# Fitting a helical minibinder to an F5/8 type C domain-containing protein

A site that mixes oily side chains, exposed backbone groups and negative charge poses a chemical problem: a binder must cover the nonpolar surface without leaving buried polar groups unpaired. Here the site belongs to an F5/8 type C domain-containing protein from a Bacteroidota bacterium, and the binder is a 69-residue minibinder.

Target sequence: MKKIFLPLIFISIFFYSCSEKIIFPDNPYLDELEEFNSLSGFNAILIDDTASVNSAKRFQGHGDYPGVDDWFAVEINYGMVVLGGLPGQSAFYSIIKTYENSGGNKERYWKLLQVKPHPVFGYRPTLGVYQNNQKIRVAISKTLANSEYGEGGGWQLYISNYTTSLNRFAEISLSDTLVNKSIFKK

Starting binder: MKRPLLTPEQVAAQVKEIVKEAREAGVSEQIIRFMLSLVKVEIKANPDSNDKLYEIFESSEDYVEEARQ

Backbone model:
Amino acid sequence: MKKIFLPLIFISIFFYSCSEKIIFPDNPYLDELEEFNSLSGFNAILIDDTASVNSAKRFQGHGDYPGVDDWFAVEINYGMVVLGGLPGQSAFYSIIKTYENSGGNKERYWKLLQVKPHPVFGYRPTLGVYQNNQKIRVAISKTLANSEYGEGGGWQLYISNYTTSLNRFAEISLSDTLVNKSIFKK
Amino acid sequence: MKRPLLTPEQVAAQVKEIVKEAREAGVSEQIIRFMLSLVKVEIKANPDSNDKLYEIFESSEDYVEEARQ
């Protein structure tokens, strides 16, 4: 009988002489997905999920975040590590590479994500570290639309079912200085 | 002197062995990547071990999805 259809289509696009354009219409997010997968070290899969995208967009386009980032939906199999703000109180996450690029610095980390600092408390000094315990459907985007809050370019994930799909296994402290030697003193 | 200083190449070799042992113990690639990120940030914070050692860690990311040949 016929071989598996869906996985072979994806593999065929990838290995069949760069014929992805011949087999399928161009998807505007294929290059962005490739960047995300390279930076995260995970193989997220592009999906069509308008609900996830729209849910993420509801936090933008008004108020403190007038710009709307270019969100798209992906499926993430078990085991991706993501970093978040308050432990289990936010649907927004980032990847390990954002932490590396920040040098562990509080101001740099949140500016890579264009997050407005709290008017009294400033930037959050800690990150929860999580791993998804099931396959999840999420919206992702590179943060670019609200440049008044920082350089951006970090990748963000909107994980609507974070309360049940993520296991917290660590917490890290962000430094007040550009380089935080105390976070790693042994 | 005080204690032997490892060359960047010796550090890279030790990192490769630790990663190999972690994989054999069933530690996920994402967890390994996270632990290495903590080390990379600490190295960058230390001016003496600094950019050369950091570059060695970056080039040793064959532990993961670094350009598979």
């Amino acid at each position: 009988m016929k071989k598996i259809f869906l996985p072979l289509i994806f593999i065929s696009i990838f290995f069949y002489s760069c014929s992805e354009k011949i087999i399928f219409p161009d998807n505007p997010y294929l290059d962005e997905l490739e960047e995300f997968n390279s930076l995260s070290g995970f193989n997220a899969i592009l999906i069509d999920d308008t609900a996830s995208v729209n849910s993420a967009k509801r936090f933008q386009g008004h108020g403190d975040y007038p710009g709307v980032d270019d969100w798209f939906a992906v499926e993430i199999n078990y085991g991706m590590v993501v970093l978040g703000g308050l432990p289990g109180q936010s649907a927004f996450y980032s990847i390990i590479k954002t932490y590396e690029n920040s040098g562990g610095n509080k101001e740099r980390y949140w500016k890579l994500l264009q997050v407005k600092p709290h008017p009294v408390f400033g930037y959050r000094p800690t990150l929860g570290v999580y791993q998804n315990n099931q396959k999840i459907r999420v919206a992702i985007s590179k943060t670019l639309a609200n440049s008044e809050y920082g350089e951006g370019g970090g990748w963000q994930l909107y994980i609507s079912n974070y309360t049940t799909s993520l296991n917290r296994f660590a917490e890290i402290s962000l430094s007040d200085t550009l380089v935080n030697k105390s976070i790693f003193k042994k | 002197m005080k204690r032997p200083l490892l060359t960047p190449e010796q550090v890279a070799a030790q990192v490769k062995e630790i990663v190999k042992e972690a994989r054999e113990a069933g530690v996920s690639e994402q967890i390994i990547r996270f632990m290495l990120s903590l080390v990379k940030v600490e190295i960058k914070a230390n001016p003496d071990s600094n950019d050369k050692l950091y570059e060695i860690f970056e080039s040793s990311e064959d532990y993961v999805e670094e350009a598979r040949q």

All structures and outcomes are computed rather than measured, with each edit's effect inferred from how a model rates the predicted interface.

## Design 1

Problem: Binder A45, in helix 2, has no consistent target contact. In what direction, if any, would A45→K move predicted binding?

Solution: Sharply upward, and the edit is carried forward. The lysine only grazes target G103 and S175, and the binder shifts. Positive charge may suit a site that includes the acidic target E100, but such light contacts do not explain so large a gain.

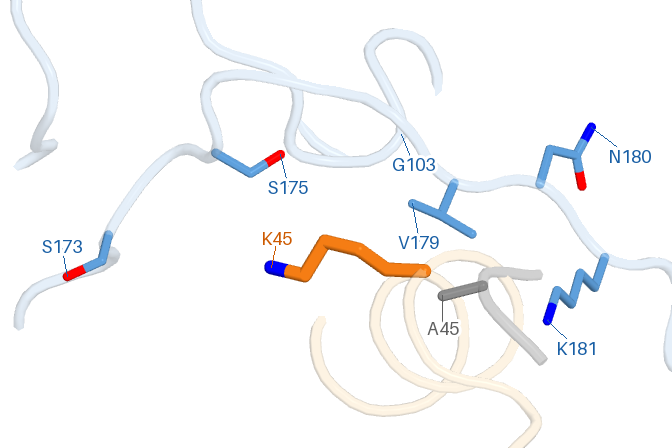
A45→K near target G103, S173 and S175, with the old side chain gray, the new one orange and target residues blue. In every panel, a dashed line is a polar contact in that particular model; the text follows the consensus of the predictions, so the two can differ.

## Design 2

Problem: Binder I31, in helix 2, rests against target F169. What does I31→T do to predicted affinity?

Solution: It lowers it greatly, so I31 stays. Threonine still meets target F169 and hydrogen-bonds to target Q131, but the binder sits differently. The new bond apparently cannot replace isoleucine's nonpolar fit.

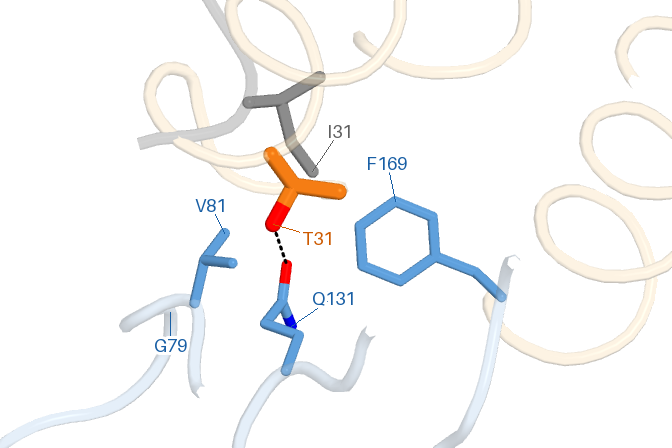
I31→T with target G79, V81, Q131 and F169.

## Design 3

Problem: Binder S49 lies in a loop without lasting target contact. If S49→D were the only difference from the best design so far, would binding remain the same?

Solution: No, it is predicted to decrease greatly, and S49 is kept. Aspartate finds no partner either. The binder shifts, its R33 loses a hydrogen bond to the backbone of target S40, and its E61 approaches the like-charged target E100. The cost may therefore be indirect.

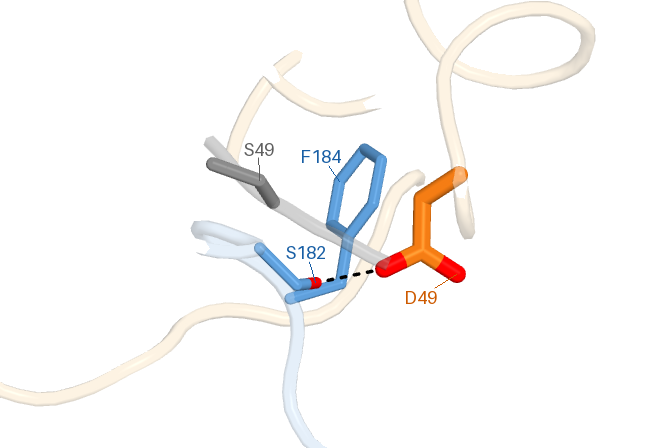
S49→D near target S182 and F184, with the earlier binder superimposed on the new pose.

## Design 4

Problem: Binder I43, in helix 2, makes no regular contact with the target. Estimate whether I43→E improves, impairs or maintains binding.

Solution: It is expected to impair binding severely, and is dropped. The model cannot place this variant reliably. No lost contact accounts for that, though a charged replacement might disturb the binder's own packing.

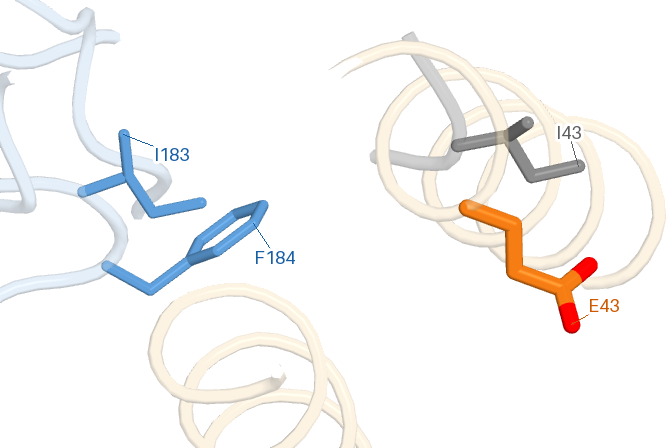
I43→E with target I183 and F184.

## Design 5

Problem: Binder S37, midway along helix 2, lies against target E100. In which direction does S37→P push modelled binding?

Solution: Steeply downward, so S37 remains. No dependable complex emerges. Proline lacks the backbone NH needed for helical hydrogen bonding and probably distorts the main contact helix.

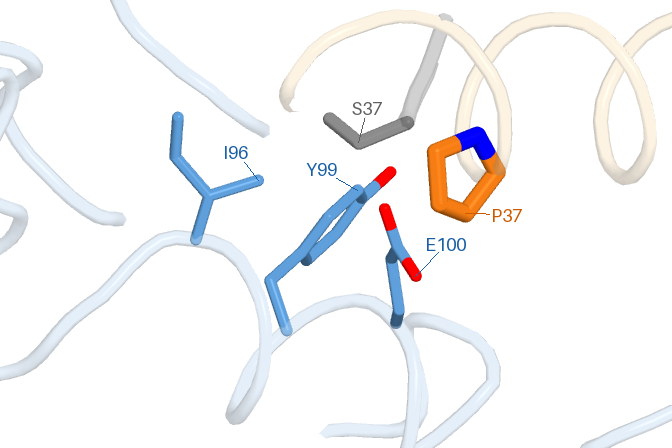
S37→P overlaid on the earlier pose, with target I96, Y99 and E100.

## Design 6

Problem: Binder I31 touches target F169. Is the I31→V variant predicted to bind more tightly than the best design so far?

Solution: No; predicted binding is far weaker, and the edit is discarded. The binder's placement becomes uncertain. Valine is nonpolar and branched like isoleucine but one carbon smaller, suggesting that oiliness alone is insufficient here.

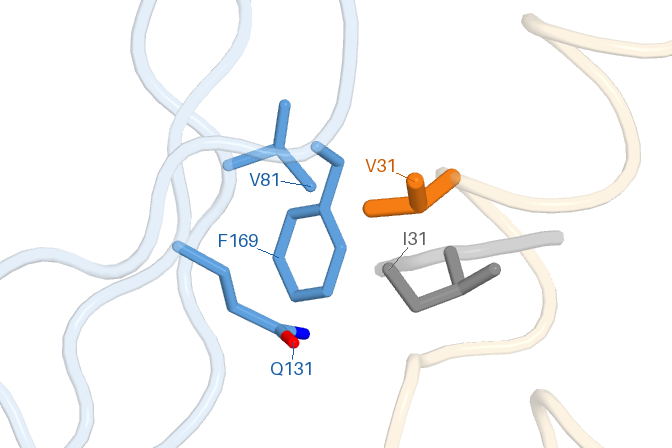
I31→V with target V81, Q131 and F169.

## Design 7

Problem: Binder R33, in helix 2, lies against target S40 and I96 and hydrogen-bonds to that serine's backbone. Which way, if any, would R33→H move computed binding?

Solution: Far downward, so R33 stays. Histidine retains only target I96. As the binder shifts, its F34 leaves target A170 and its S37 leaves target E100. The shorter, mostly neutral ring probably cannot match arginine's reach.

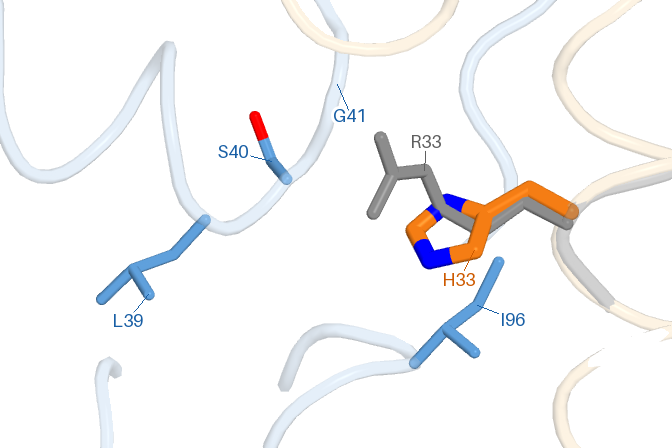
R33→H with target L39, S40, G41 and I96.

## Design 8

Problem: Binder I31 presents a branched side chain to target F169. What does I31→M do to modelled affinity?

Solution: It lowers it substantially, and isoleucine is retained. Methionine touches target V81, V129, Y130, Q131 and F169, but in a different binding arrangement. Wider contact need not mean better fit: with threonine and valine also losing, isoleucine's particular shape seems to matter.

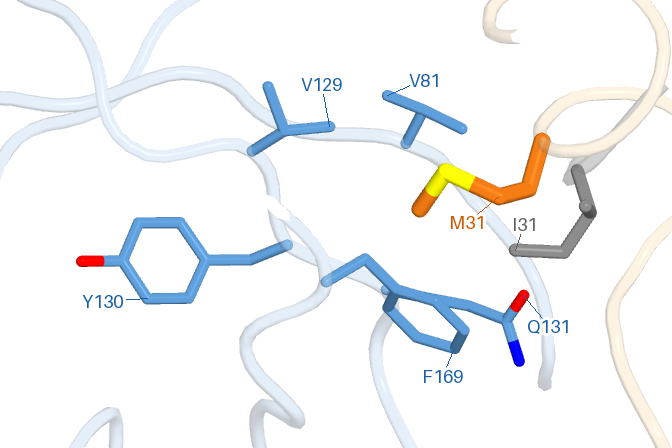
I31→M with target V81, V129, Y130, Q131 and F169.

## Design 9

Problem: Binder E24, in helix 1, has no stable target partner, while binder I31 meets target F169. With E24→D and I31→T together, would binding remain the same?

Solution: No, it is predicted to fall sharply, and neither edit is kept. Binder D24 stays unengaged, while T31 touches target F169 and hydrogen-bonds to target Q131. The shifted binder gains hydrogen bonds from its G26 and S28 to target Y78 and G79, respectively, but its Q30 loses target G41, F42 and M80. I31→T alone is costly, so the role of E24→D is unclear.

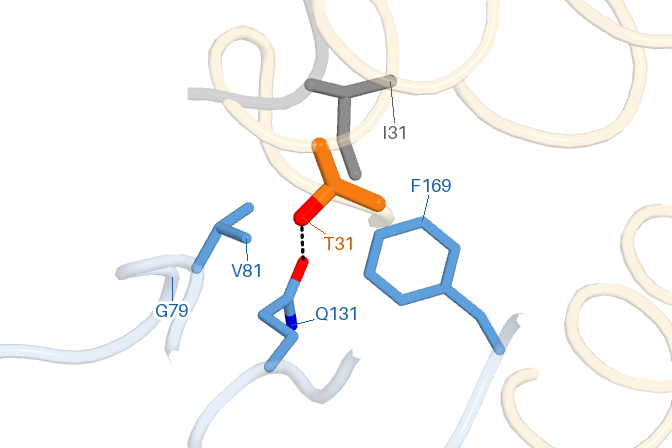
The I31→T edit of this pair, with target G79, V81, Q131 and F169.

## Design 10

Problem: Binder Y63, in helix 3, leans on target F169. Estimate whether Y63→F improves, impairs or maintains binding.

Solution: The prediction is a large impairment, so Y63 stays. Phenylalanine has no lasting target contact. The binder shifts, its R33 loses the hydrogen bond to target S40, and its E58 nears the like-charged target E100. The tyrosine hydroxyl may help position helix 3, though the contacts do not show how.

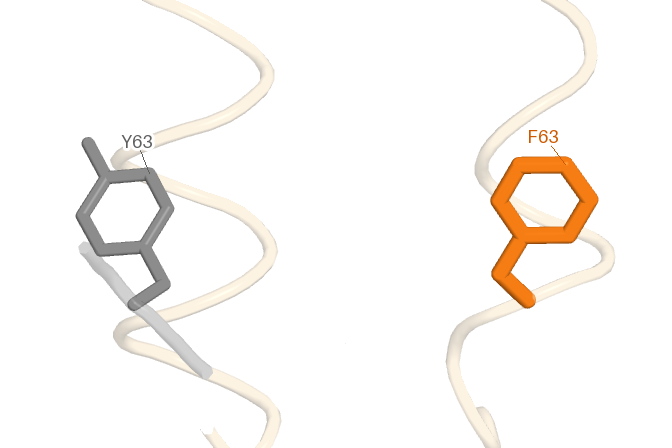
Y63→F with the earlier binder superimposed on the new pose and no target residue near enough to draw.

## Design 11

Problem: Binder Q30, in helix 2, hydrogen-bonds to the backbone of target S40, G41 and V81 and nestles against target F42, M80 and V81. In which direction does Q30→F push predicted binding?

Solution: Strongly downward, and Q30 is kept. The model finds no convincing placement. Phenylalanine's bulky ring cannot make the amide's hydrogen bonds and would probably leave target backbone groups unpaired.

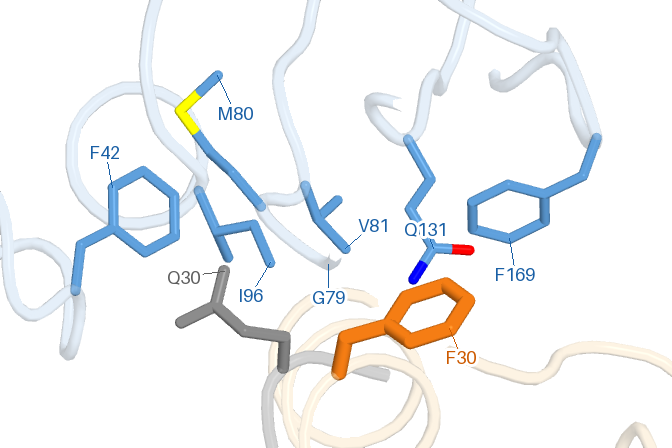
Q30→F with target residues including F42, G79, M80 and V81.

## Design 12

Problem: Binder I31 contacts target F169, whereas binder D48, in a loop, has no persistent partner. Does a variant with I31→T and D48→N bind more tightly in the model?

Solution: No; modelled binding is much weaker, and both edits are dropped. The complex is too uncertain to read contacts from. Threonine could account for the loss, and D48→N does not rescue it.

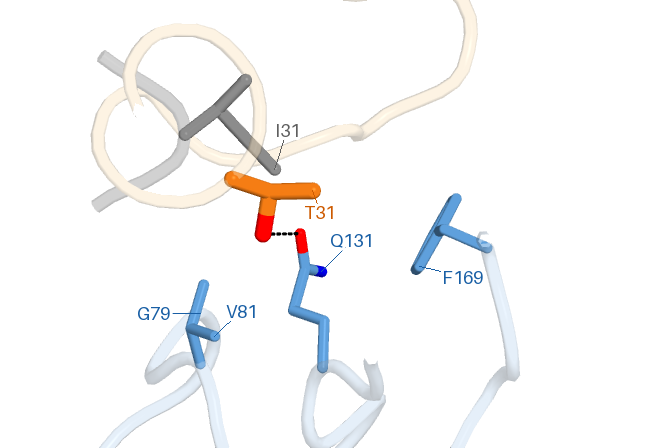
The I31→T edit of this design beside target G79, V81, Q131 and F169.

## Design 13

Problem: Binder K45 brushes target G103 and S175. In what direction, if any, would K45→S move predicted binding?

Solution: Far downward, so lysine remains. The variant has no reliable docking position. Both alanine and serine fare much worse than lysine, suggesting that length, positive charge or both matter here.

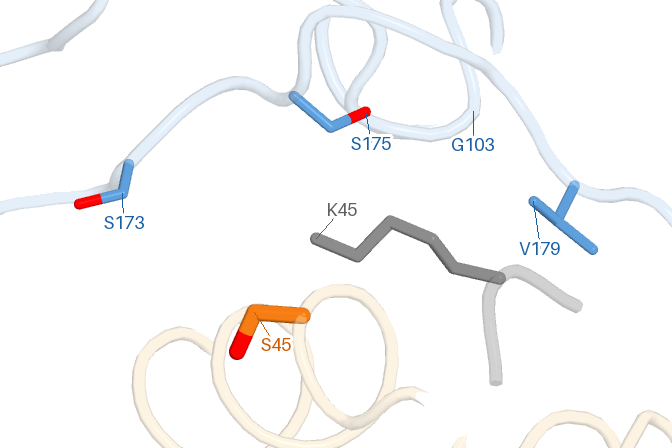
K45→S overlaid on the earlier pose, with target G103, S173, S175 and V179.

## Design 14

Problem: Binder S60 and V64, in helix 3, lack consistent target contacts. What do S60→M and V64→I together do to predicted affinity?

Solution: They raise it, and both are carried forward. Binder M60 reaches target F184, I64 has no regular target contact, and binder F34 gains target I96. Flexible, nonpolar methionine plausibly suits the aromatic ring, but neither edit is tested alone, so the credit belongs to the pair.

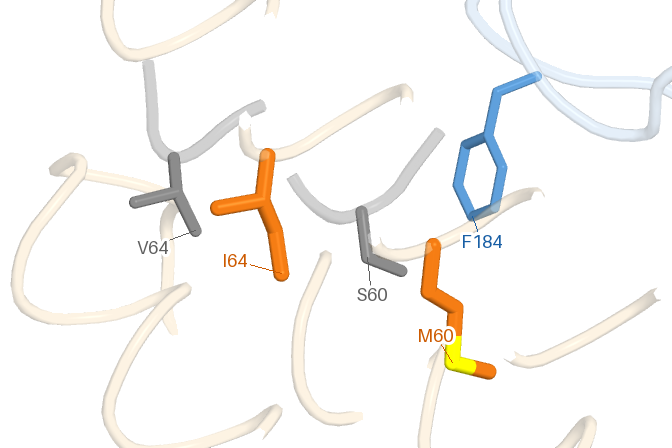
S60→M and V64→I with target F184.

## Design 15

Problem: Binder F34, in helix 2, now sits among target I96, V129, F169, A170, I172, I183 and F184. If F34→N were the only change, would binding remain the same?

Solution: No, a large decrease is predicted, and F34 stays. No trustworthy arrangement appears. Small, polar asparagine probably cannot fill this hydrophobic pocket.

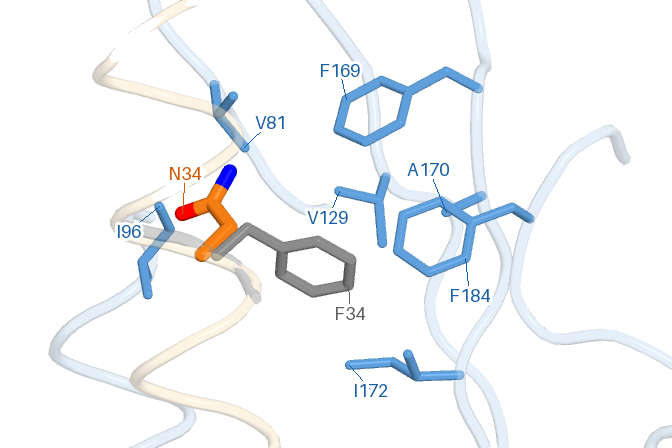
F34→N overlaid on the earlier pose, with target residues including I96, V129, F169 and I172.

## Design 16

Problem: Binder F34 occupies that same nonpolar target pocket. Estimate whether F34→Q improves, impairs or maintains binding.

Solution: It is expected to impair binding greatly, and is set aside. Placement is again uncertain. Glutamine is longer than asparagine, but burying its amide among oily side chains is likely still costly.

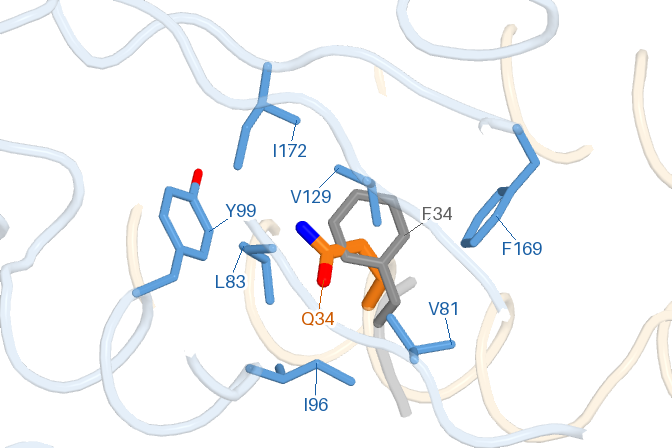
F34→Q overlaid on the earlier pose, with target residues including I96, Y99, V129 and F169.

## Design 17

Problem: Binder F34 fills the hydrophobic pocket, while binder K45 skims target G103, G104 and D176. Is a variant with F34→V and K45→D predicted to bind more tightly than the best design so far?

Solution: No; predicted binding is far weaker, and neither edit is kept. Binder V34 retains only target I96 and F184, while binder D45 touches and hydrogen-bonds to target N180. Binder S37 gains target I96 and a hydrogen bond to target E100, and binder L38 trades target I183 for I172. Binder I31 and M60 lose target Q131 and F184, respectively. An underfilled pocket and the reversed charge may both contribute, but their effects cannot be separated.

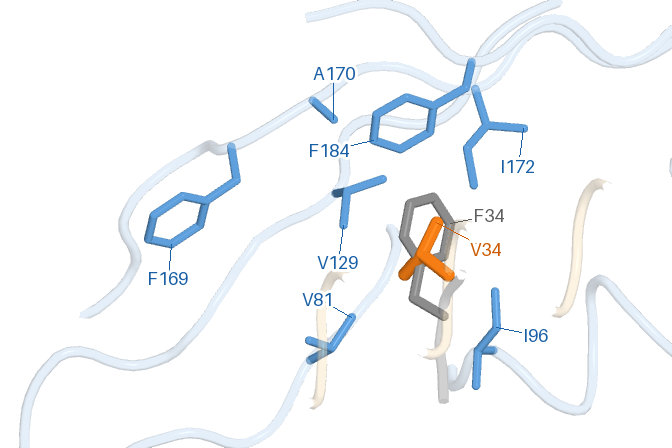
F34→V with target residues including I96, V129, F169 and F184.

## What this target wants

The best design overall is design 14, carrying A45→K, S60→M and V64→I. Its interface is confidently modelled, and it is predicted to bind far better than the start.

Final binder: MKRPLLTPEQVAAQVKEIVKEAREAGVSEQIIRFMLSLVKVEIKKNPDSNDKLYEIFESMEDYIEEARQ

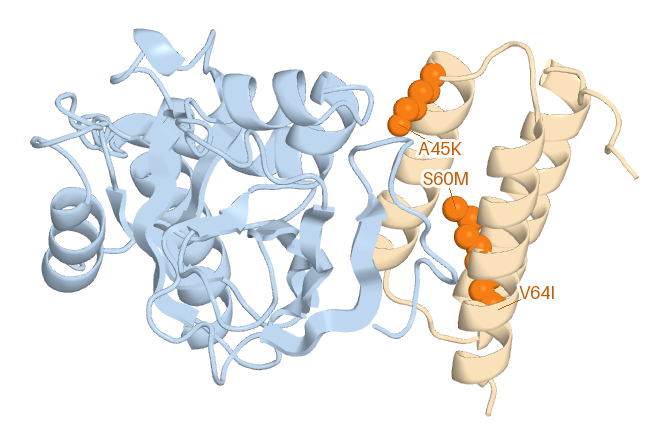
The final complex, with the target pale blue, the binder pale orange and side chains that differ from the start as orange spheres.

The predictions favor an interface carried by binder helix 2: an amide at Q30 to pair with target backbone, isoleucine's shape at position 31 against target F169, and a large aromatic ring at F34 in the hydrophobic pocket. Long, positive side chains are preferred at binder positions 33 and 45. Binder M35, L38 and V41 extend the nonpolar contact, although no edit tests them. In helix 3, the predictions favor M60 together with I64, and tyrosine at position 63; binder M60 and Y63 both end up against target F184.

They disfavor polar replacements for binder F34, resizing I31, replacing Q30 with an oily ring, and putting proline within helix 2. They also argue against acidic residues at binder positions 43 and 49, even though the original residues there make no consistent contact with the target.